The target was a UPF0033 domain-containing protein from Aquificota, possibly a single domain of it.

Target sequence: MGRVIRLDVRDMEPPQPLVEISRRLGELEEGDRLEVLGSRPFVNLIPRLEELGFKYSIEEVEEGYLLTVER

Starting nanobody, the first reference (numbered sequentially along the chain): EVQLQESGGGLVQAGGSLRLSCAASGSTSRILLMGWYRQAPGKQREVVAVITSAGYADYVDSVKGRFTISRDNAKNTVYLQMNSLKPEDTAVYYCNVIYYGRYNKEEWGKGTLVTVSS

Co-folded model of the target and the binder:
């Protein structure tokens, strides 16, 4: 059983959201899950997540977009 | 582990240009993000520009249109082209890498001084 790491980047100015998401991705261990709430649909991250073999989903939610990443 | 080597800093007049380089060596296959930060005297270190291995770049608003980050993936090197420099750009510039790993997840260069005189 791993940790769930939650991050809200909606109030951050560029490029801080990408920095913070990248830091949390670097901390992710097997079994951990990262949940990121943002204002935009995270499309610029997808090629790198796929290249590194992360599992992910993106959902539109009432507060914005929810990115979920697992190792 | 990842080691970083910066170069390209110096003294330049306002309106001028400089190009910074940062070469990453070691265990570079897991790099998530590379970027440049700066720290002016008496201020906190701030992010300037970042770039993913896929080439997506993003910038702090104060440098948009003047600075360009780029990377050479074959050399694991990032560049910061700084144009239309202003005295407020004076700072020590630090290269940074964030990578996916068990032990070392973020590394910093030793910094390179950029001084912009009027």
């Amino acid at each position: 059983m791993g940790r769930v790491i939650r991050l809200d980047v909606r109030d951050m100015e560029p490029p801080q959201p990408l920095v913070e998401i990248s830091r949390r991705l670097g901390e992710l261990e097997e079994g951990d899950r990262l949940e990121v709430l943002g204002s935009r649909p995270f499309v610029n991250l997808i090629p790198r997540l796929e290249e590194l073999g992360f599992k992910y989903s993106i959902e539109e939610v009432e507060e914005g977009y929810l990115l979920t990443v697992e190792r | 582990e990842v080691q970083l080597q910066e170069s390209g800093g110096g003294l330049v007049q306002a309106g001028g240009s400089l190009r910074l380089s940062c070469a990453a060596s070691g265990s570079t296959s897991r790099i998530l993000l590379m970027g440049w930060y700066r720290q002016a005297p008496g201020k906190q270190r701030e992010v300037v520009a970042v770039i993913t291995s896929a080439g997506y770049a993003d910038y702090v608003d104060s440098v948009k249109g003047r600075f360009t980050i780029s990377r050479d993936n074959a050399k694991n090197t990032v560049y910061l082209q700084m144009n239309s420099l202003k005295p407020e750009d004076t700072a020590v510039y630090y290269c940074n890498v964030i990578y996916y790993g068990r032990y070392n997840k973020e590394e910093w260069g030793k910094g390179t001084l950029v001084t912009v005189s009027s």

All structures and binding effects here were computed rather than measured, and they may be mistaken.

## Design 1: Y59N and Y99E

As a result of Y59N and Y99E, predicted affinity decreased. Binder position 59 in CDR2 only grazed target Pro14 and Pro15, and position 99 in CDR3 only grazed target Gly26, both before and after. The changes appeared nearby: binder Tyr100 lost its hydrogen bond to target Arg71, although it gained contact with Leu52, and binder Glu106 added packing against Arg23. The replaced tyrosines may have helped shape the loops. Neither swap was kept.

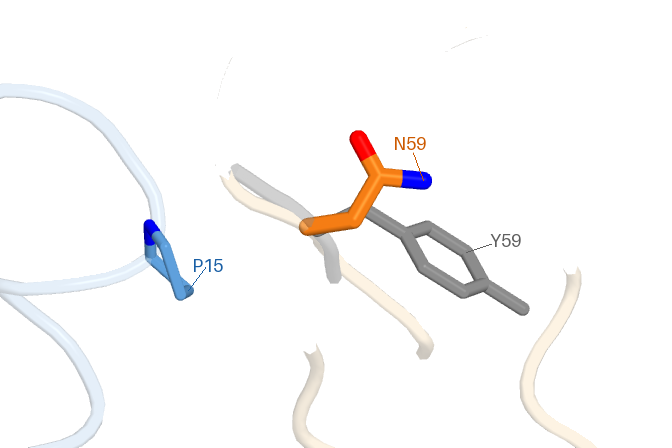
Y59N beside target Pro15, with the old side chain in gray, the new one in orange and target residues in blue. Throughout, dashed lines are the polar contacts of just the one model drawn; the text counts only contacts that most of the models share.

## Design 2: A54F

With A54F, the binder was predicted to grip the target about as well as the reference did. In CDR2, Ala54 had scarcely reached target Pro47, whereas the larger phenylalanine lay against both Pro47 and Arg48. The added contact brought no evident benefit, suggesting that this spot had room for bulk but little need of it. Ala54 was retained.

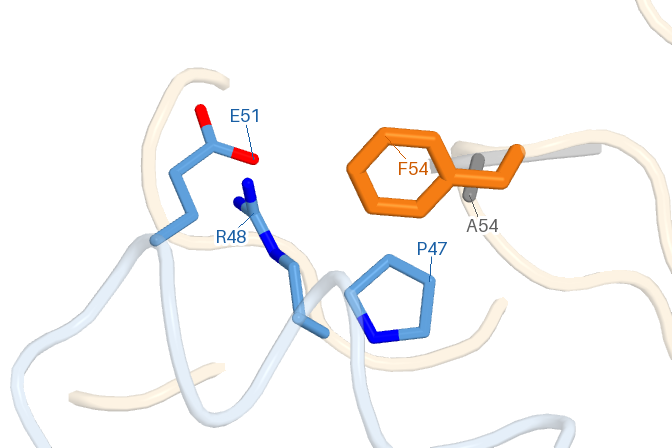
A54F with target Pro47, Arg48 and Glu51.

## Design 3: I98E and Y100R

A first look at I98E and Y100R suggested that they hurt modeled binding. In CDR3, Ile98 had rested against Ser22 and Arg23 of a target helix. Glu98 hydrogen-bonded to Ser22 and the Arg23 backbone and formed a salt bridge with Arg23. Tyr100 had contacted target Phe54 and Arg71, but Arg100 left both for Gly26, which binder Lys105 no longer touched.

The new polar bonds, and another from the binder Leu32 backbone to target Arg48, apparently did not repay the lost nonpolar packing. Both swaps were dropped.

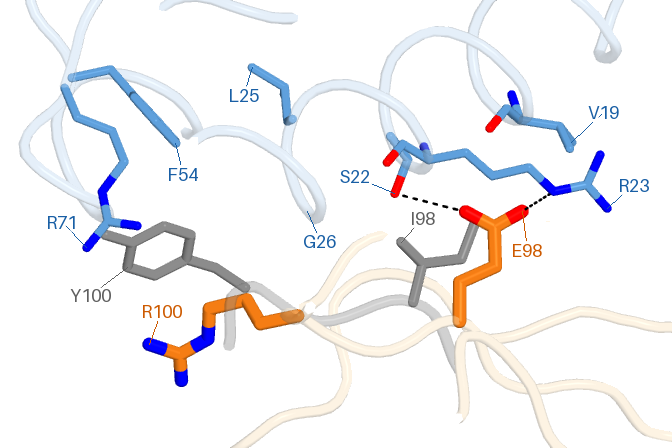
I98E and Y100R with target Val19, Ser22, Arg23, Leu25, Gly26, Phe54 and Arg71.

## Design 4: S53P

The swap modeled here was S53P, and it appeared to enhance binding. Ser53 in CDR2 had both touched target Arg48 and hydrogen-bonded to it. Proline kept the contact without the bond. Its ring restricts the backbone and offers a nonpolar face to arginine's long side chain, so it may have steadied the loop in a suitable shape. This design became the reference.

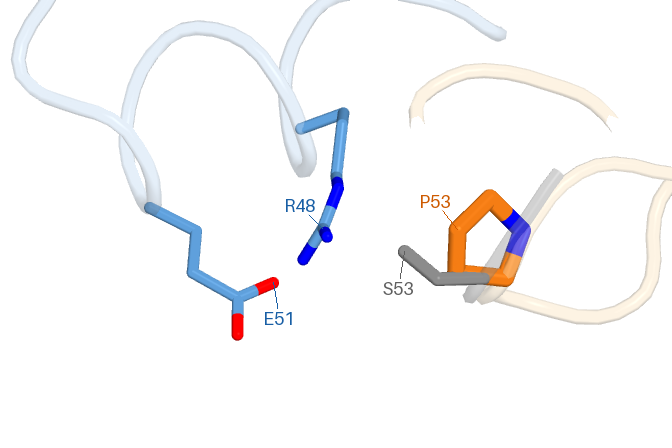
S53P with target Arg48 and Glu51.

## Design 5: L33Q and Y59F

Grafting L33Q and Y59F onto the reference loosened its predicted grip. Leu33 in CDR1 had spanned target Leu18, Val19 and Ser22. Glutamine gained a hydrogen bond to Ser22 but lost Leu18, which binder Val50 now touched. Phe59 remained as peripheral as the tyrosine. Placing an amide on a largely hydrophobic patch was the likelier cost, though the swaps were not separated. Neither was kept.

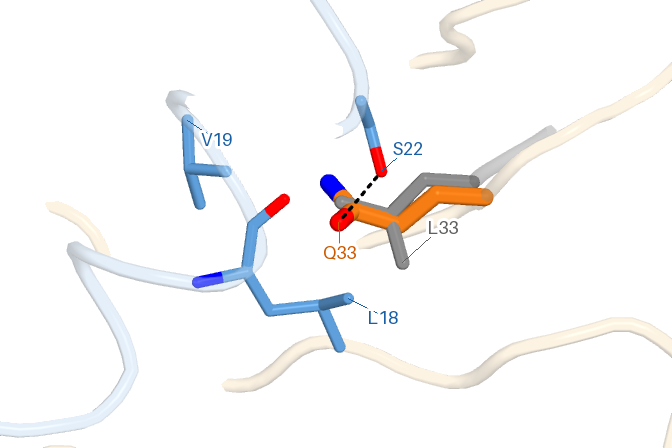
L33Q with target Leu18, Val19 and Ser22.

## Design 6: L33F and P53G

As a result of L33F and P53G, predicted affinity fell sharply. The complex could not be modeled reliably, so the new contacts were unknown. Phenylalanine may have been too bulky for Leu33's place against target Leu18, Val19 and Ser22, while glycine removed the ring that had met target Arg48 and probably made CDR2 more flexible. The reference was unchanged.

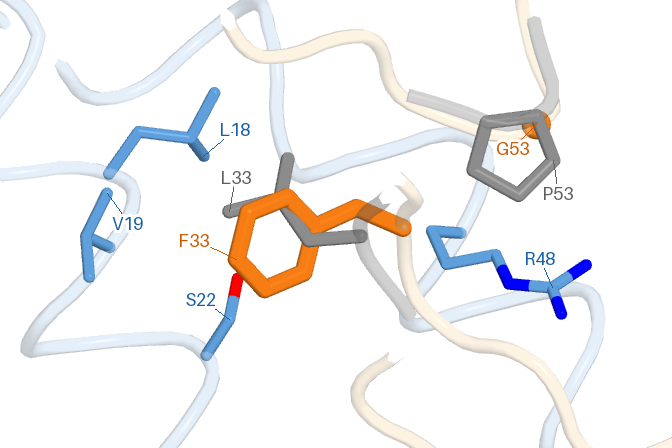
L33F and P53G with target Leu18, Val19, Ser22 and Arg48.

## Design 7: Y59P and I98S

With Y59P and I98S, the binder was predicted to grip the target far less well. Binder Ile98 had covered target Ser22 and Arg23, whereas the small, polar serine only brushed Ser22. Pro59 stayed at the margin near target Pro14 and Pro15, but proline lacks a backbone amide hydrogen and may have distorted the end of CDR2. Either effect could have contributed, and both swaps were discarded.

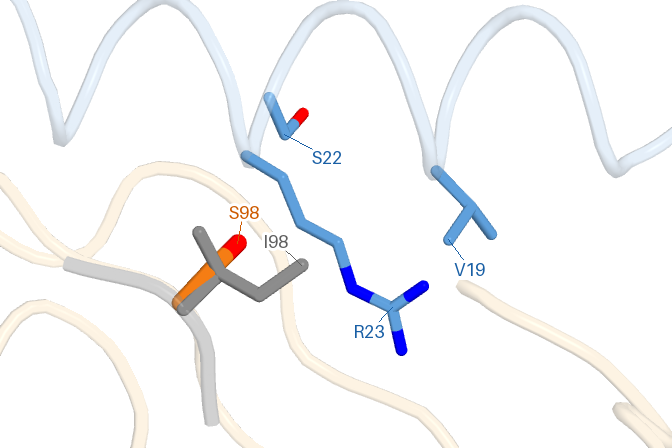
I98S with target Val19, Ser22 and Arg23.

## Design 8: D58S and Y100L

A first look at D58S and Y100L suggested that they helped modeled binding. In the reference, binder Tyr100 had leaned on target Arg71 and hydrogen-bonded to it. Leucine gave up that bond but contacted Gly26 and Phe54 as well as Arg71, plausibly a closer nonpolar fit. In CDR2, Ser58 kept the aspartate's contact with target Pro15 without placing a charge against the ring. Binder Val50 also gained contact with target Leu18. The swaps could not be credited separately, and both entered the reference.

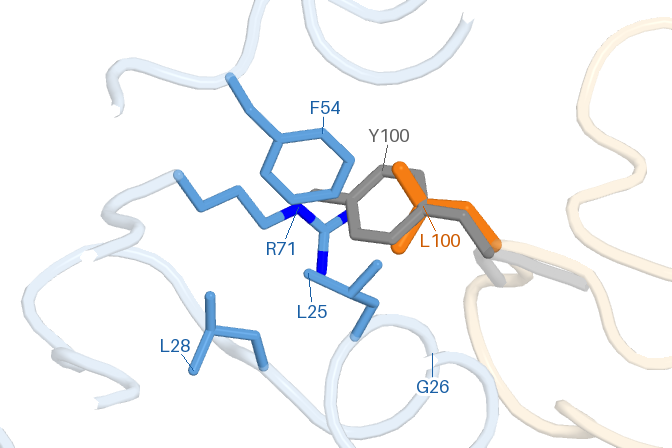
Y100L with target Leu25, Gly26, Leu28, Phe54 and Arg71.

## Design 9: L32G

The swap modeled here was L32G, and it appeared to impair binding severely. Leu32 in CDR1 had nestled against target Leu25 and Leu52, while glycine made no lasting contact. Target Arg48 also lost its hydrogen bonds to the backbones of binder Ser29 and Ile31, along with its contact with Pro53. A new hydrogen bond from binder Tyr56 to target Asn44 did not compensate. This single swap suggested that the side chain at 32 anchored the surrounding loop, and Leu32 was retained.

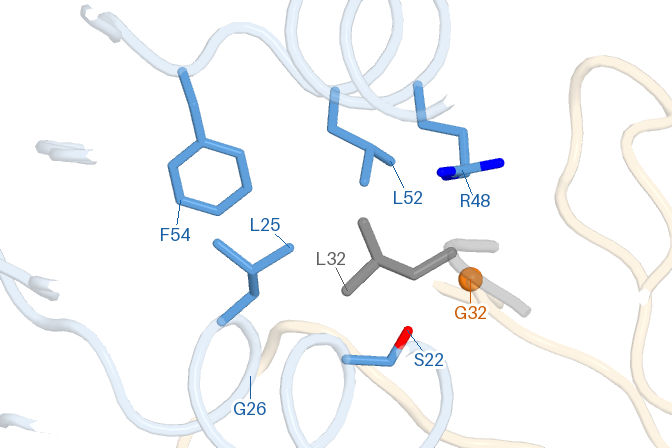
L32G with target Ser22, Leu25, Gly26, Arg48, Leu52 and Phe54.

## Design 10: L32S and Y56N

Grafting L32S and Y56N onto the reference greatly weakened its predicted grip. No dependable binding arrangement emerged. Small polar residues had replaced both binder Leu32, which met target Leu25 and Leu52, and Tyr56 in CDR2, which met target Leu18 and Asn44. Given the glycine result, losing Leu32 might have been enough, leaving the effect of Y56N uncertain. Neither swap was kept.

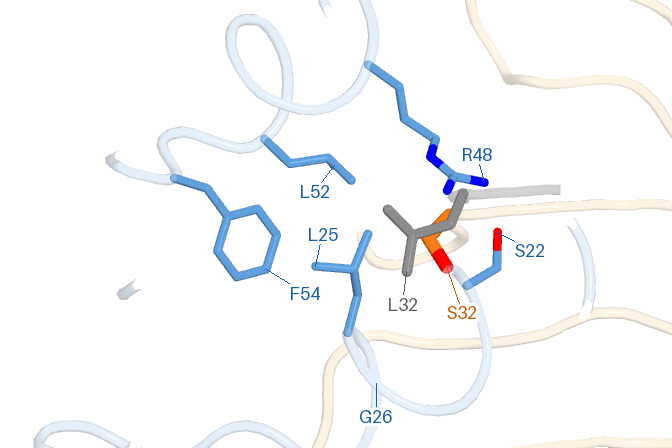
L32S with target Ser22, Leu25, Gly26, Arg48, Leu52 and Phe54.

## Design 11: L32I and K105N

As a result of L32I and K105N, predicted affinity increased. Isoleucine kept binder position 32 hydrophobic and against target Leu25, while exchanging Leu52 for Ser22. In CDR3, Lys105 had lain along target Gly26 and Glu27. The shorter asparagine left Glu27 but stayed on Gly26 and hydrogen-bonded to its backbone, which glycine leaves accessible. The reshaped anchor, the new bond or both could have accounted for the gain. This design became the reference.

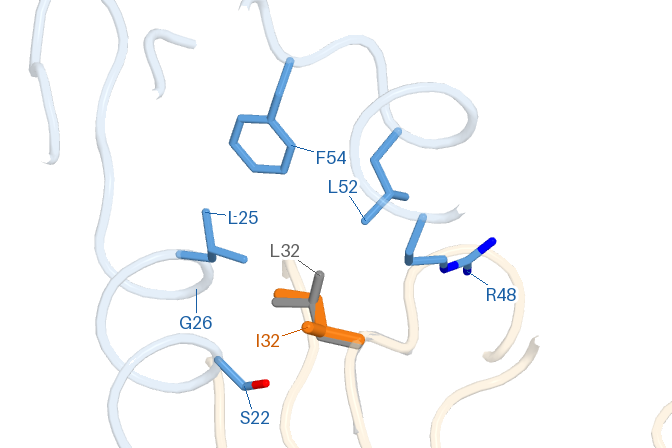
L32I with target Ser22, Leu25, Gly26, Arg48, Leu52 and Phe54.

## Design 12: S29A and L100I

With S29A and L100I, the binder's predicted grip stayed about the same. Position 29 in CDR1 bonded to target Arg48 through its backbone, which alanine could do as well as serine. Binder Ile100 lost the leucine's contact with target Gly26 but kept Phe54, suggesting that either aliphatic shape could serve there. The reference retained Ser29 and Leu100.

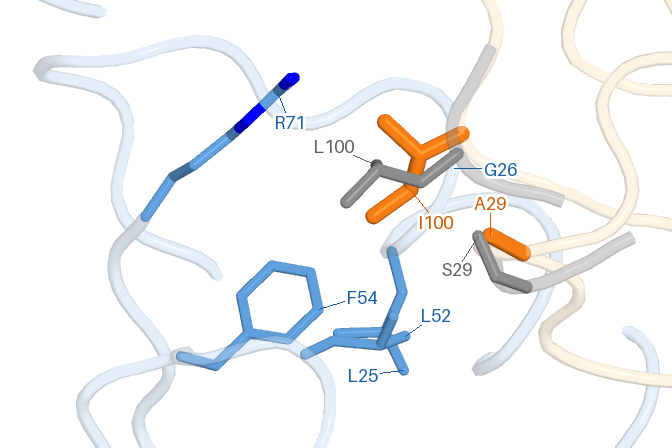
L100I and S29A with target Leu25, Gly26, Leu52, Phe54 and Arg71.

## Design 13: V50L and Y56W

A first look at V50L and Y56W suggested that they hurt modeled binding. Both enlarged CDR2 side chains. Leu50 added target Val19 to the valine's contacts with Pro15 and Leu18, and Trp56 kept the tyrosine's partners, Leu18 and Asn44. However, binder Leu33 lost Val19, and framework Tyr37 lost its hydrogen bond to target Arg23. The extra bulk may have nudged the binder out of position, outweighing relief of the like-charge pairing between binder Asp61 and target Glu13. Both swaps were dropped.

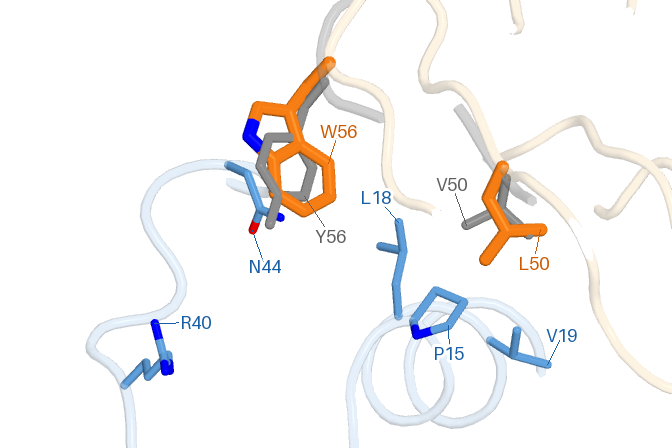
V50L and Y56W with target Pro15, Leu18, Val19, Arg40 and Asn44.

## Design 14: P53D and S58T

The swaps modeled here were P53D and S58T, and they appeared to impair binding severely. Binder Asp53 replaced proline's packing against target Arg48 with a salt bridge, but Arg48 lost its bonds to the backbones of binder Ser29 and Ile31. It instead engaged Thr52 and the backbone of Ile32, which also reached target Leu52. Binder Thr58 still touched target Pro15, while Val50 no longer did.

Aspartate may have drawn Arg48 away from its CDR1 partners, although threonine's added bulk could also have mattered. Neither swap was kept.

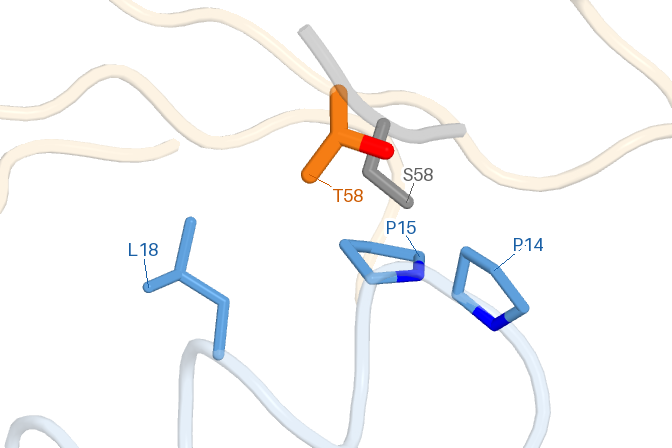
S58T with target Pro14, Pro15 and Leu18.

## Design 15: S29N and Y99R

Grafting S29N and Y99R onto the reference loosened its predicted grip. Binder Asn29 preserved the backbone bond to target Arg48, and Arg99, like the tyrosine, only skimmed target Gly26. Binder Gly101 even gained a backbone-to-backbone hydrogen bond with Gly26, so the contacts did not explain the decline. As in design 1, a charged residue at 99 may have supported CDR3 less well. The reference was unchanged.

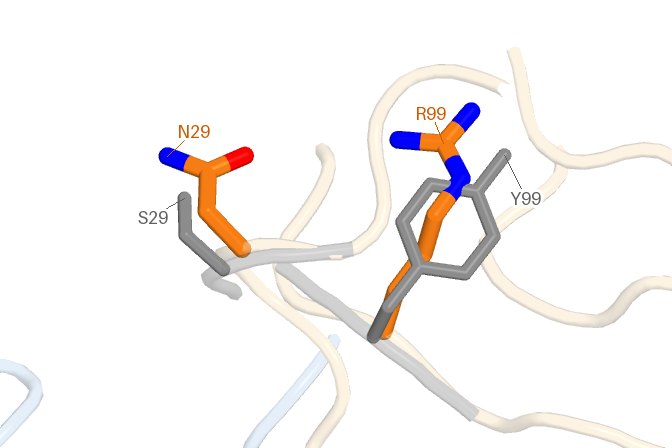
S29N and Y99R, with no target residue close enough to be drawn.

## Design 16: I32N and I98K

As a result of I32N and I98K, predicted affinity fell sharply. The binder adopted a different pose. Ile32 had contacted target Ser22 and Leu25, and Ile98 had contacted Ser22 and Arg23. Asn32 instead hydrogen-bonded to the backbone of target Ile58, while Lys98 formed a salt bridge with target Glu50 and lay against target Tyr56. Losing both hydrophobic side chains, with lysine potentially repelled by Arg23, probably made the original site unfavorable. Both swaps were discarded.

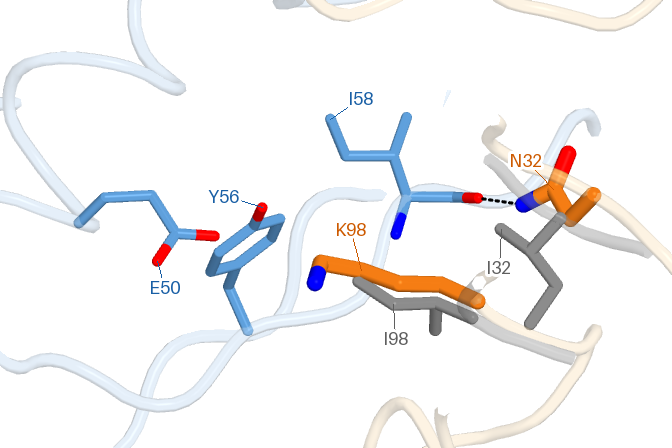
I32N and I98K with target Glu50, Tyr56 and Ile58, the old binder being laid onto the new pose.

## The resulting binder and the target's preferences

The best binder overall was design 11, which carried L32I, S53P, D58S, Y100L and K105N. It was predicted to bind far better than the starting nanobody, with a confidently modeled interface.

Final sequence: EVQLQESGGGLVQAGGSLRLSCAASGSTSRIILMGWYRQAPGKQREVVAVITPAGYASYVDSVKGRFTISRDNAKNTVYLQMNSLKPEDTAVYYCNVIYLGRYNNEEWGKGTLVTVSS

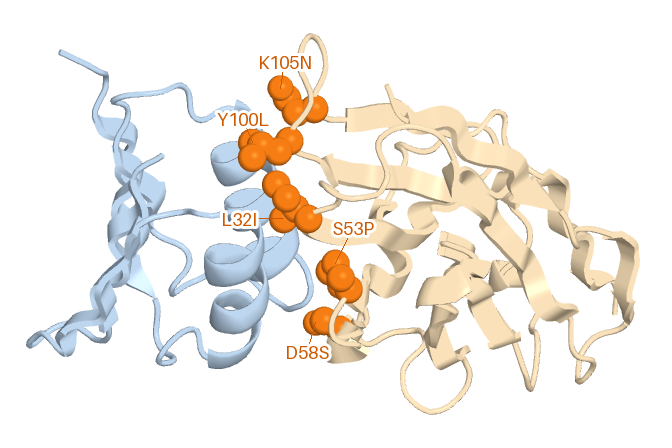
The whole final complex, with the target in pale blue, the binder in pale orange and side chains that differ from the start as orange spheres.

The predictions favored medium-sized aliphatic side chains along the target surface from Leu18 to Gly26 and at neighboring Phe54. Binder position 32 gave the clearest evidence, accepting leucine or isoleucine against Leu25. Paired swaps also pointed to leucine at 33, isoleucine at 98, and leucine or isoleucine at 100. Near target Pro15 and Leu18, the favored combination was binder Val50, Tyr56 and a small, neutral Ser58.

Around target Arg48, the predictions favored proline at binder position 53, with the backbones of residues 29 and 31 supplying hydrogen bonds. Other polar support came from binder Asn105 at target Gly26, and from Tyr37 and Glu106 at target Arg23, though these last two were never varied.

The changes to avoid, according to the predictions, were small or polar replacements at 32, 33 and 98, and added bulk at 50 and 56 together. Designs that replaced the peripheral Tyr59 or Tyr99 also fared worse, always alongside another swap. New salt bridges to target Arg23 or Arg48 did not improve predicted binding in designs that gave up existing packing to make them.